Designing a minibinder against Nocardiaceae dihydrofolate reductase

A phenylalanine, set in a loop beside an arginine and a proline, marks this site on dihydrofolate reductase from Nocardiaceae. The binder is a three-helix protein of 64 residues. All structures and outcomes here are computed predictions, untested by experiment.

Target: MSAPREVGLIWAQSSNLKIGEAGRIPWEVPEDMARFKAVTMNHPVIMGRKTWESLPERFRPLPGRRNIVVTRNRSLEAPGAETCGGVDEALALVGDETVWIIGGGEIYRSAMPFATTLHVTEIDVEVPGDTDAPTVEGDWIKKTGDWLTSRVDGRQFRYVEYGKPTQTV

Starting binder: SNKVDEIDKMMVWMMAERYARRAGLSDSQVERLQEKMMKYLEENPYIEYEEVVEKVKEEIKKMQ

Computed backbone of the complex, before any changes:
Amino acid sequence: MSAPREVGLIWAQSSNLKIGEAGRIPWEVPEDMARFKAVTMNHPVIMGRKTWESLPERFRPLPGRRNIVVTRNRSLEAPGAETCGGVDEALALVGDETVWIIGGGEIYRSAMPFATTLHVTEIDVEVPGDTDAPTVEGDWIKKTGDWLTSRVDGRQFRYVEYGKPTQTV
Amino acid sequence: SNKVDEIDKMMVWMMAERYARRAGLSDSQVERLQEKMMKYLEENPYIEYEEVVEKVKEEIKKMQ
């Protein structure tokens, strides 16, 4: 059988552990948007209803990616996306492919038990927050990048990647 | 130096809204700004993001 697929979670968080949703991000770090695009392009993405609705309508679905929206509202119209009732169903629709969970907070929490990698951008700013970043618990190998300076407003940010320990043979 | 694509346009669309709302612009002013910026990107397909941010600030001042 093939190697296990990757189930990735990707998000950006403030220094006080708040996450942004599309259209409600209180910082300008274009480098992070470029990274998000590079990581998720050509892979299925899973998101909750609120995250889908936070994308401007004219830019839905996210191009170049299969969009899957998790919702308990069976009547939700999501043109260009697939809908399902839970993260477990969304993962079944994806099958063997590497997949990225892109938010929001409830969906990250539901997906965390399945996650094989986490891609976290830490933004060096405190914001008044409405949504907490997911809690990262368990045995993860953490690789923390150097602090970088955004070209737009001098905002400091860094990439932190979490992976699972290598399996013992 | 890369040509503006649809993801870049989405990024500018959302950034323009953030700047406009912080400046206290109305919903209709936000929409007018957003549409103006989409046209601007079409006319300037290799513009750098920093220059786009300055254009957004300039246009907001005109609406205030």

Every swap is in the binder. Each mutant is built on, and compared with, the incumbent, the best design so far.

1. Q: Is M14T with E17I likely to strengthen binding? A: No, it probably weakens it. In helix 1, M14 lies against target A22 and P56, whereas the shorter threonine only grazes P56. Position 17 has no lasting contact either way, and binder M38 picks up target R58. Lost nonpolar contact may be the cost, though neither swap is isolated.

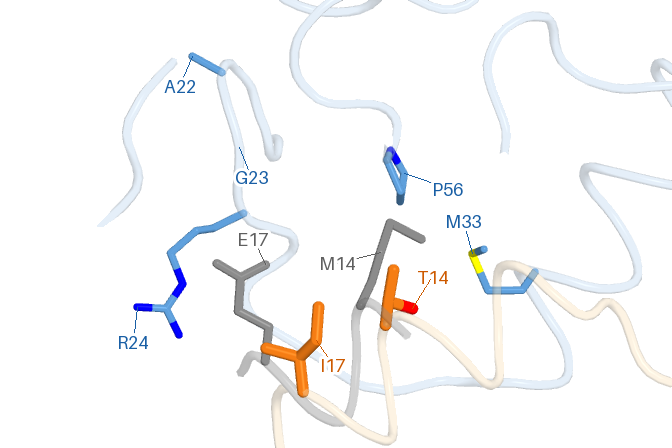
M14T and E17I near target A22 and P56, with old side chains gray, new ones orange and target residues blue. These views use one predicted model apiece and draw its polar contacts as dashes; some don't hold up in repeat predictions, and the text doesn't count them.

2. Q: What do M14Y, R18E and E50A together do to predicted affinity? A: They lower it sharply. The mutant cannot be placed reliably, so its contacts are unknown. The swaps put a bulky ring where M14 meets target A22 and P56, and remove the charges that pair R18 with target E28 and E50 with target R151. Any could contribute.

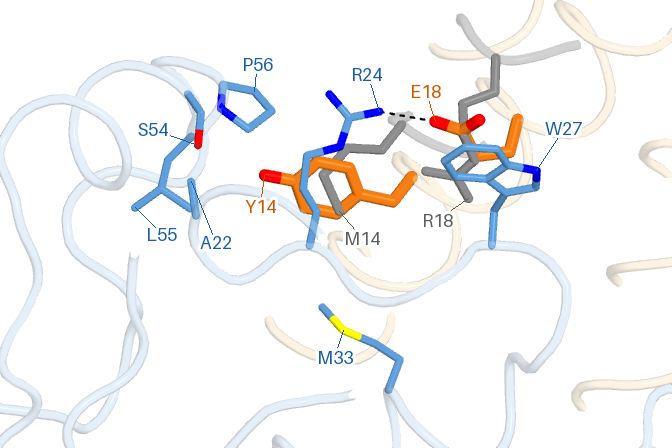
M14Y and R18E with target A22, R24 and P56.

3. Q: Does R22K qualify as an improvement? A: It doesn't; predicted binding is flat. Binder R22, in helix 1, merely brushes target I25, P26 and W27. Lysine keeps the charge but makes no lasting contact. Binder Y19 and Y49 gain contacts with target E28, to no evident benefit.

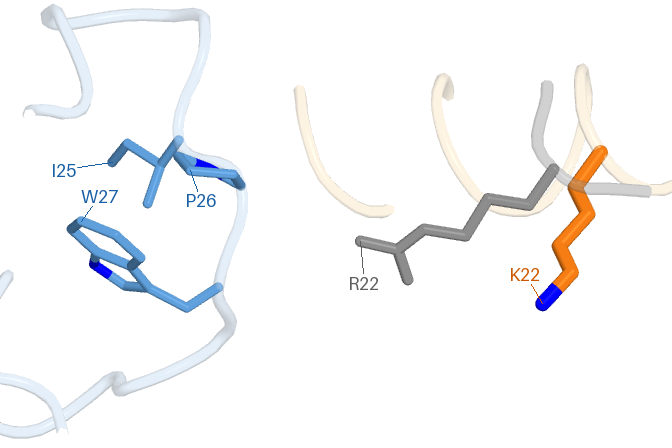
R22K beside target I25, P26 and W27.

4. Q: Is E50P likely to strengthen binding? A: Yes, likely, and this mutant becomes the incumbent. Proline still rests against target R151 but gives up glutamate's salt bridge to it, so the contacts don't explain the gain. Position 50 is in the first turn of helix 3, where proline's rigid ring is often well accommodated.

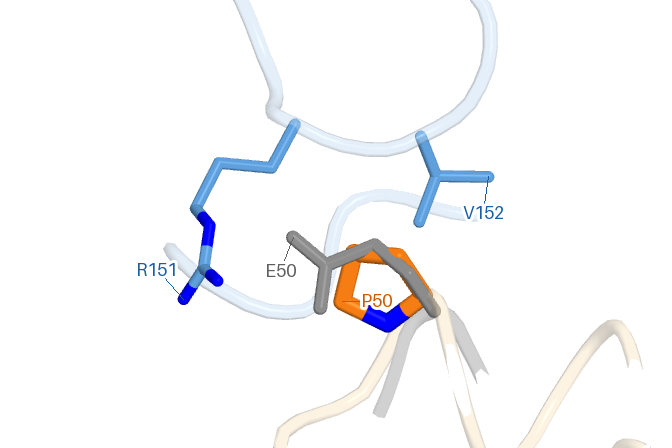
E50P beside target R151 and V152.

5. Q: What does R18M do to predicted affinity? A: It lowers it. R18, in helix 1, forms a salt bridge with target E28. Methionine still reaches E28 but is uncharged, which suggests that touching this acid is no substitute for pairing with it.

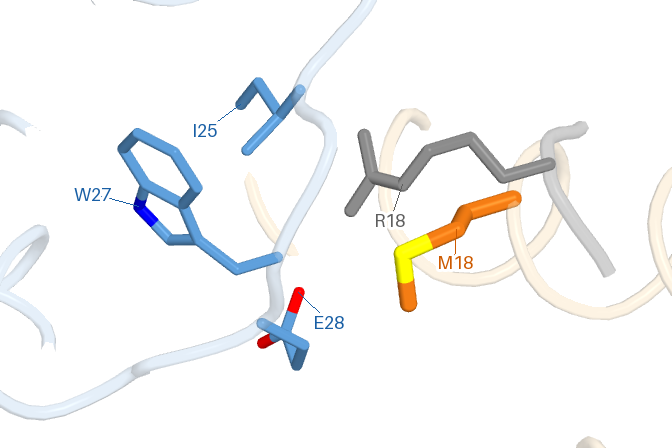
R18M with target I25, W27 and E28.

6. Q: Does the combination D5Y, K9M and P50Q qualify as an improvement? A: It doesn't; predicted binding goes down. Just before helix 1, D5 bridges to target K37, while tyrosine meets target A34 instead. M9 keeps lysine's contact with target F59, and Q50 only skims target R151 and V152. Binder M38 gains target R58, but binder I7 loses target K37 and R65, and binder D8 loses its bridge to K37. A loosened hold around K37 is a plausible cause.

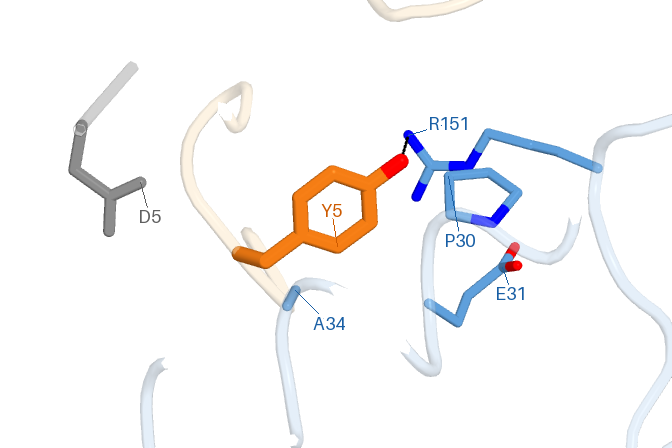
D5Y near target P30, E31 and A34, with the old binder laid onto the new pose.

7. Q: Is M38R likely to strengthen binding? A: No, it probably weakens it greatly. M38, in helix 2, sits at the fringe of target R58 and F59. Arginine brings a positive charge close to R58, and repulsion is the likely explanation.

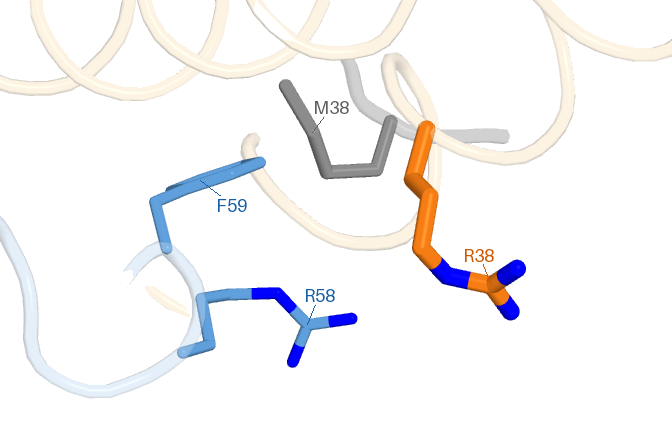
M38R facing target R58 and F59.

8. Q: What does R22K do to predicted affinity now that P50 is present? A: It leaves it about unchanged. Neither arginine nor lysine holds a contact with the target here, so the two long, basic side chains appear interchangeable.

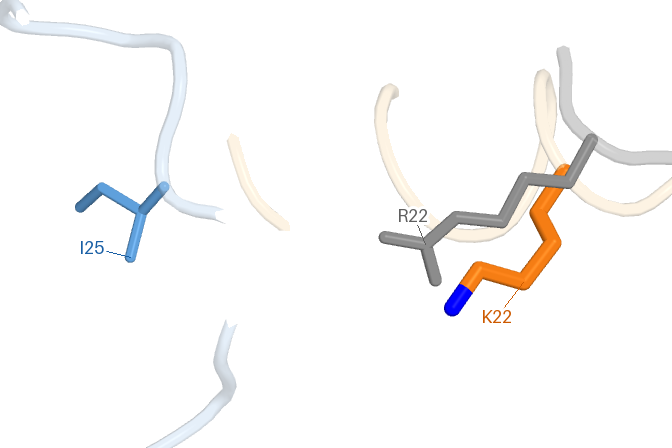
R22K near target I25.

9. Q: Does R18E alone qualify as an improvement? A: It doesn't; predicted binding goes down. Reversing the charge breaks the salt bridge to target E28. Glutamate pairs with target R24 instead, which apparently fails to compensate.

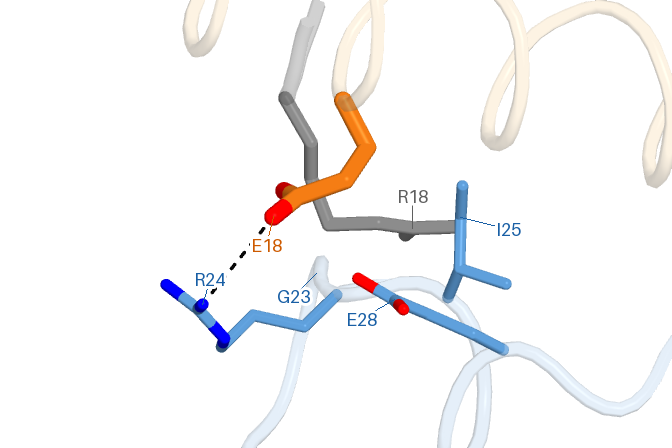
R18E with target R24, I25 and E28.

10. Q: Is R18D with E48K likely to strengthen binding? A: No, it probably weakens it. R18 bridges to target E28, and E48, in the loop before helix 3, bridges to target R151. Both swaps reverse a charge, and neither replacement finds a steady partner. Binder I7 also loses target R65. The broken pairs probably matter, in unknown shares.

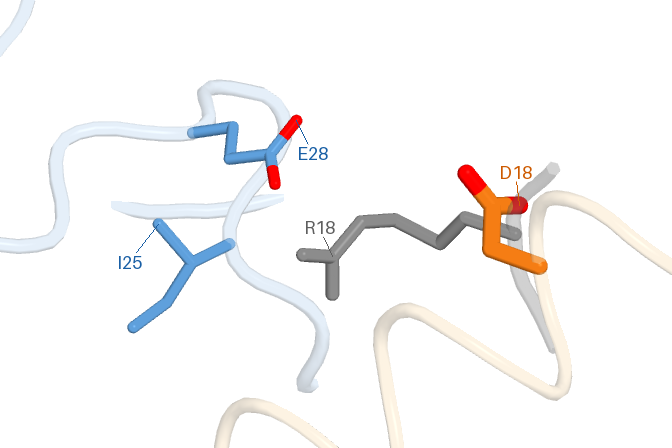
R18D near target I25 and E28.

11. Q: What do M10I and M14F do to predicted affinity? A: They lower it. In helix 1, flexible M10 reaches target P56, F59 and L62, but the shorter, branched isoleucine keeps only F59. F14 retains methionine's contact with target P56 and adds G23. Reduced reach at position 10 is a reasonable suspect, though the ring at 14 may contribute.

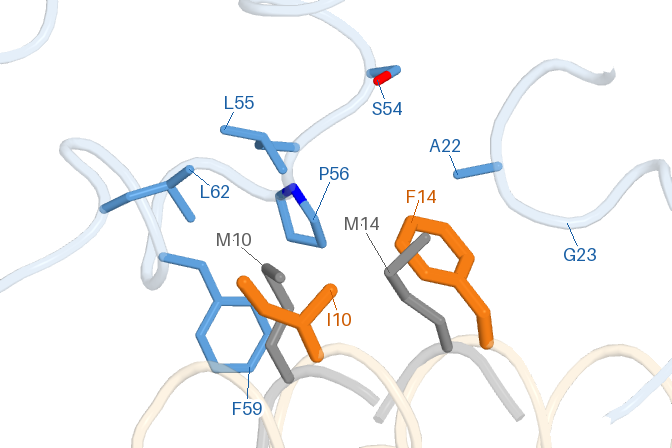
M10I and M14F among target G23, P56, F59 and L62.

12. Q: Does W13Y qualify as an improvement? A: It doesn't; predicted binding is flat. W13, in helix 1, lies against target P56, R58 and F59, and so does tyrosine. Either aromatic ring seems able to cover this patch.

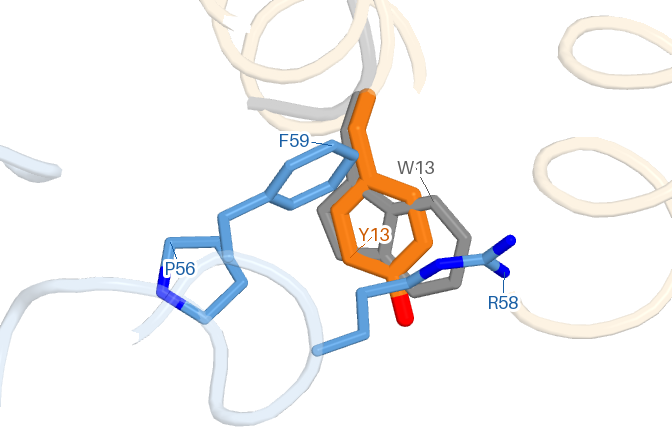
W13Y against target P56, R58 and F59.

13. Q: Is R22Y likely to strengthen binding? A: No, it probably weakens it. Neither side chain touches the target steadily, so contacts offer no explanation. Since lysine is tolerated, the positive charge may matter indirectly.

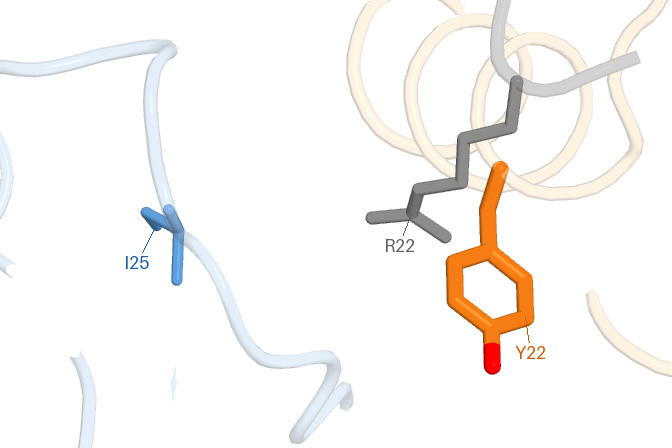
R22Y near target I25.

14. Q: What do K3F and D27P do to predicted affinity? A: They lower it. Position 3, in the opening loop, and position 27, in helix 2, make no lasting target contact before or after. Yet binder I7 loses target R65 and binder D8 loses its bridge to target K37, so the effect may be an indirect shift of helix 1.

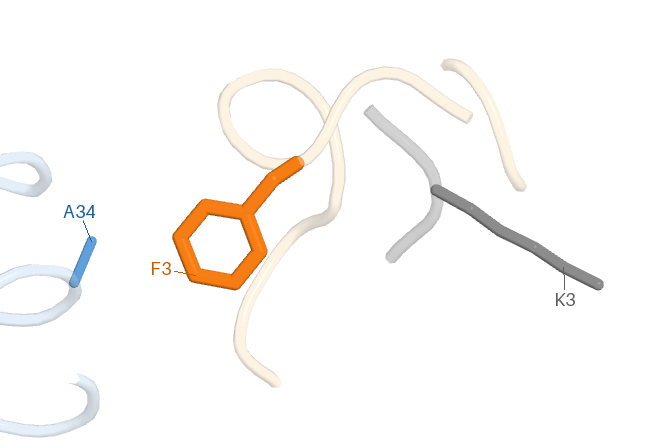
K3F near target A34, with the old binder laid onto the new pose.

15. Q: Does I7E with Y19R qualify as an improvement? A: It qualifies; predicted binding goes up, and both swaps join the incumbent. Early in helix 1, I7 touches target K37, L62, P63 and R65; glutamate keeps K37 and forms a salt bridge with R65. Further along, Y19 rests on target E28, whereas arginine bridges to both E28 and target D153. Binder D8 loses its bridge to K37. Each swap supplies a complementary charge, but neither can be credited alone.

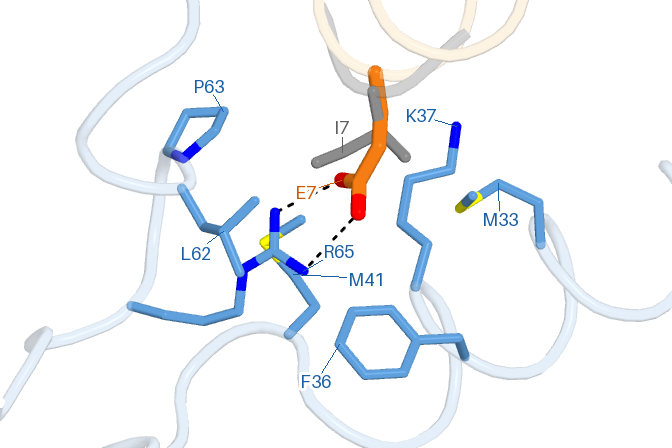
I7E among target K37, L62, P63 and R65.

16. Q: Are M11F, Y49V and P50E together likely to strengthen binding? A: Yes, likely, and all three enter the incumbent. In helix 1, M11 touches target P30 and M33; the broader phenylalanine adds E28 and V29. In helix 3, V49 keeps tyrosine's contacts with target P30 and V152 and adds R151. The restored E50 rests on R151, as proline does, without its original salt bridge. Binder E7 and M10 also gain target M33. Closer packing around P30 and M33 may explain the gain, though no swap is isolated.

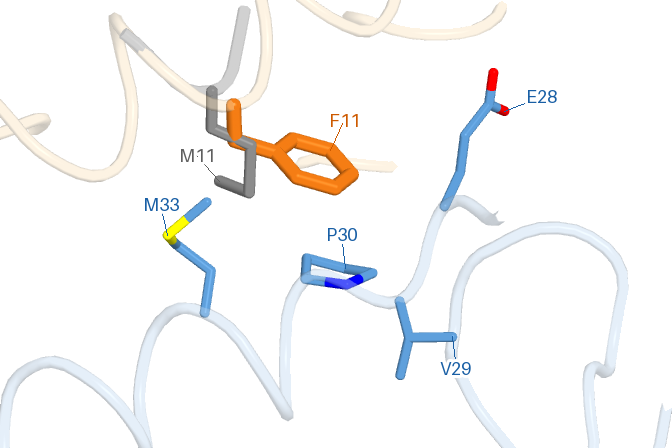
M11F against target E28, V29, P30 and M33.

17. Q: What does I47V do to predicted affinity? A: It leaves it about unchanged, so the incumbent stays. This loop position has no lasting target contact with either residue, and trimming a methylene group appears to matter little.

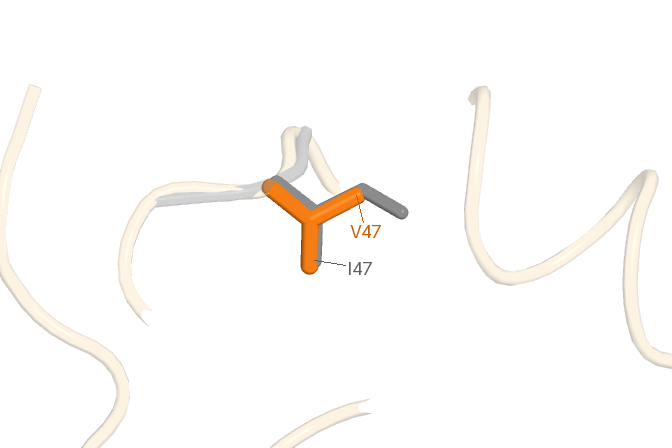
I47V, with no target residue close enough to be drawn.

The best design is mutant 16, which differs from the start by I7E, M11F, Y19R and Y49V. It is predicted to bind far better than the starting binder, with a confidently modelled interface.

Final binder: SNKVDEEDKMFVWMMAERRARRAGLSDSQVERLQEKMMKYLEENPYIEVEEVVEKVKEEIKKMQ

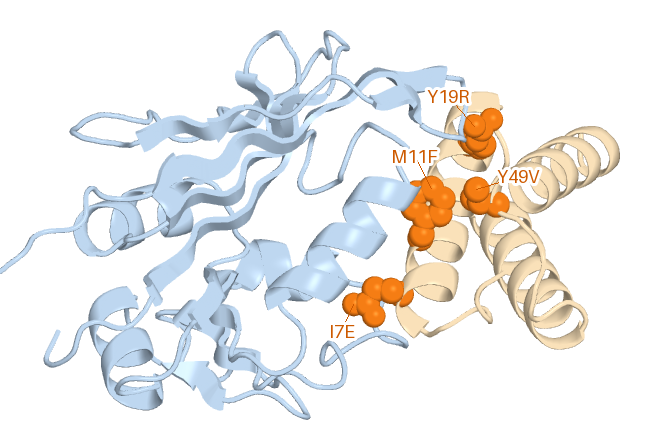
The final complex, with the target pale blue, the binder pale orange and side chains that differ from the start as orange spheres.

The predictions favor a nonpolar core on helix 1. Binder position 10 suits a long, flexible methionine spanning target M33, P56, F59 and L62. Position 13 takes tryptophan or tyrosine against target P56, R58 and F59, and methionine at 14 covers P56. F11 over target P30 and M33, and V49 against target P30 and V152, are favored as part of one combination.

Around that core, the predictions favor matched charges. Binder R18 and R19 face target E28, with R19 also reaching D153, while binder D5, E7, E35 and E48 pair with target K37, R65, R58 and R151, respectively. Proline is not essential at binder position 50.

They disfavor, most clearly, arginine at binder position 38 beside target R58, loss of the positive charge at 18, and tyrosine at 22. Every mutant that replaces M14 also fares worse in prediction, although each carries other swaps.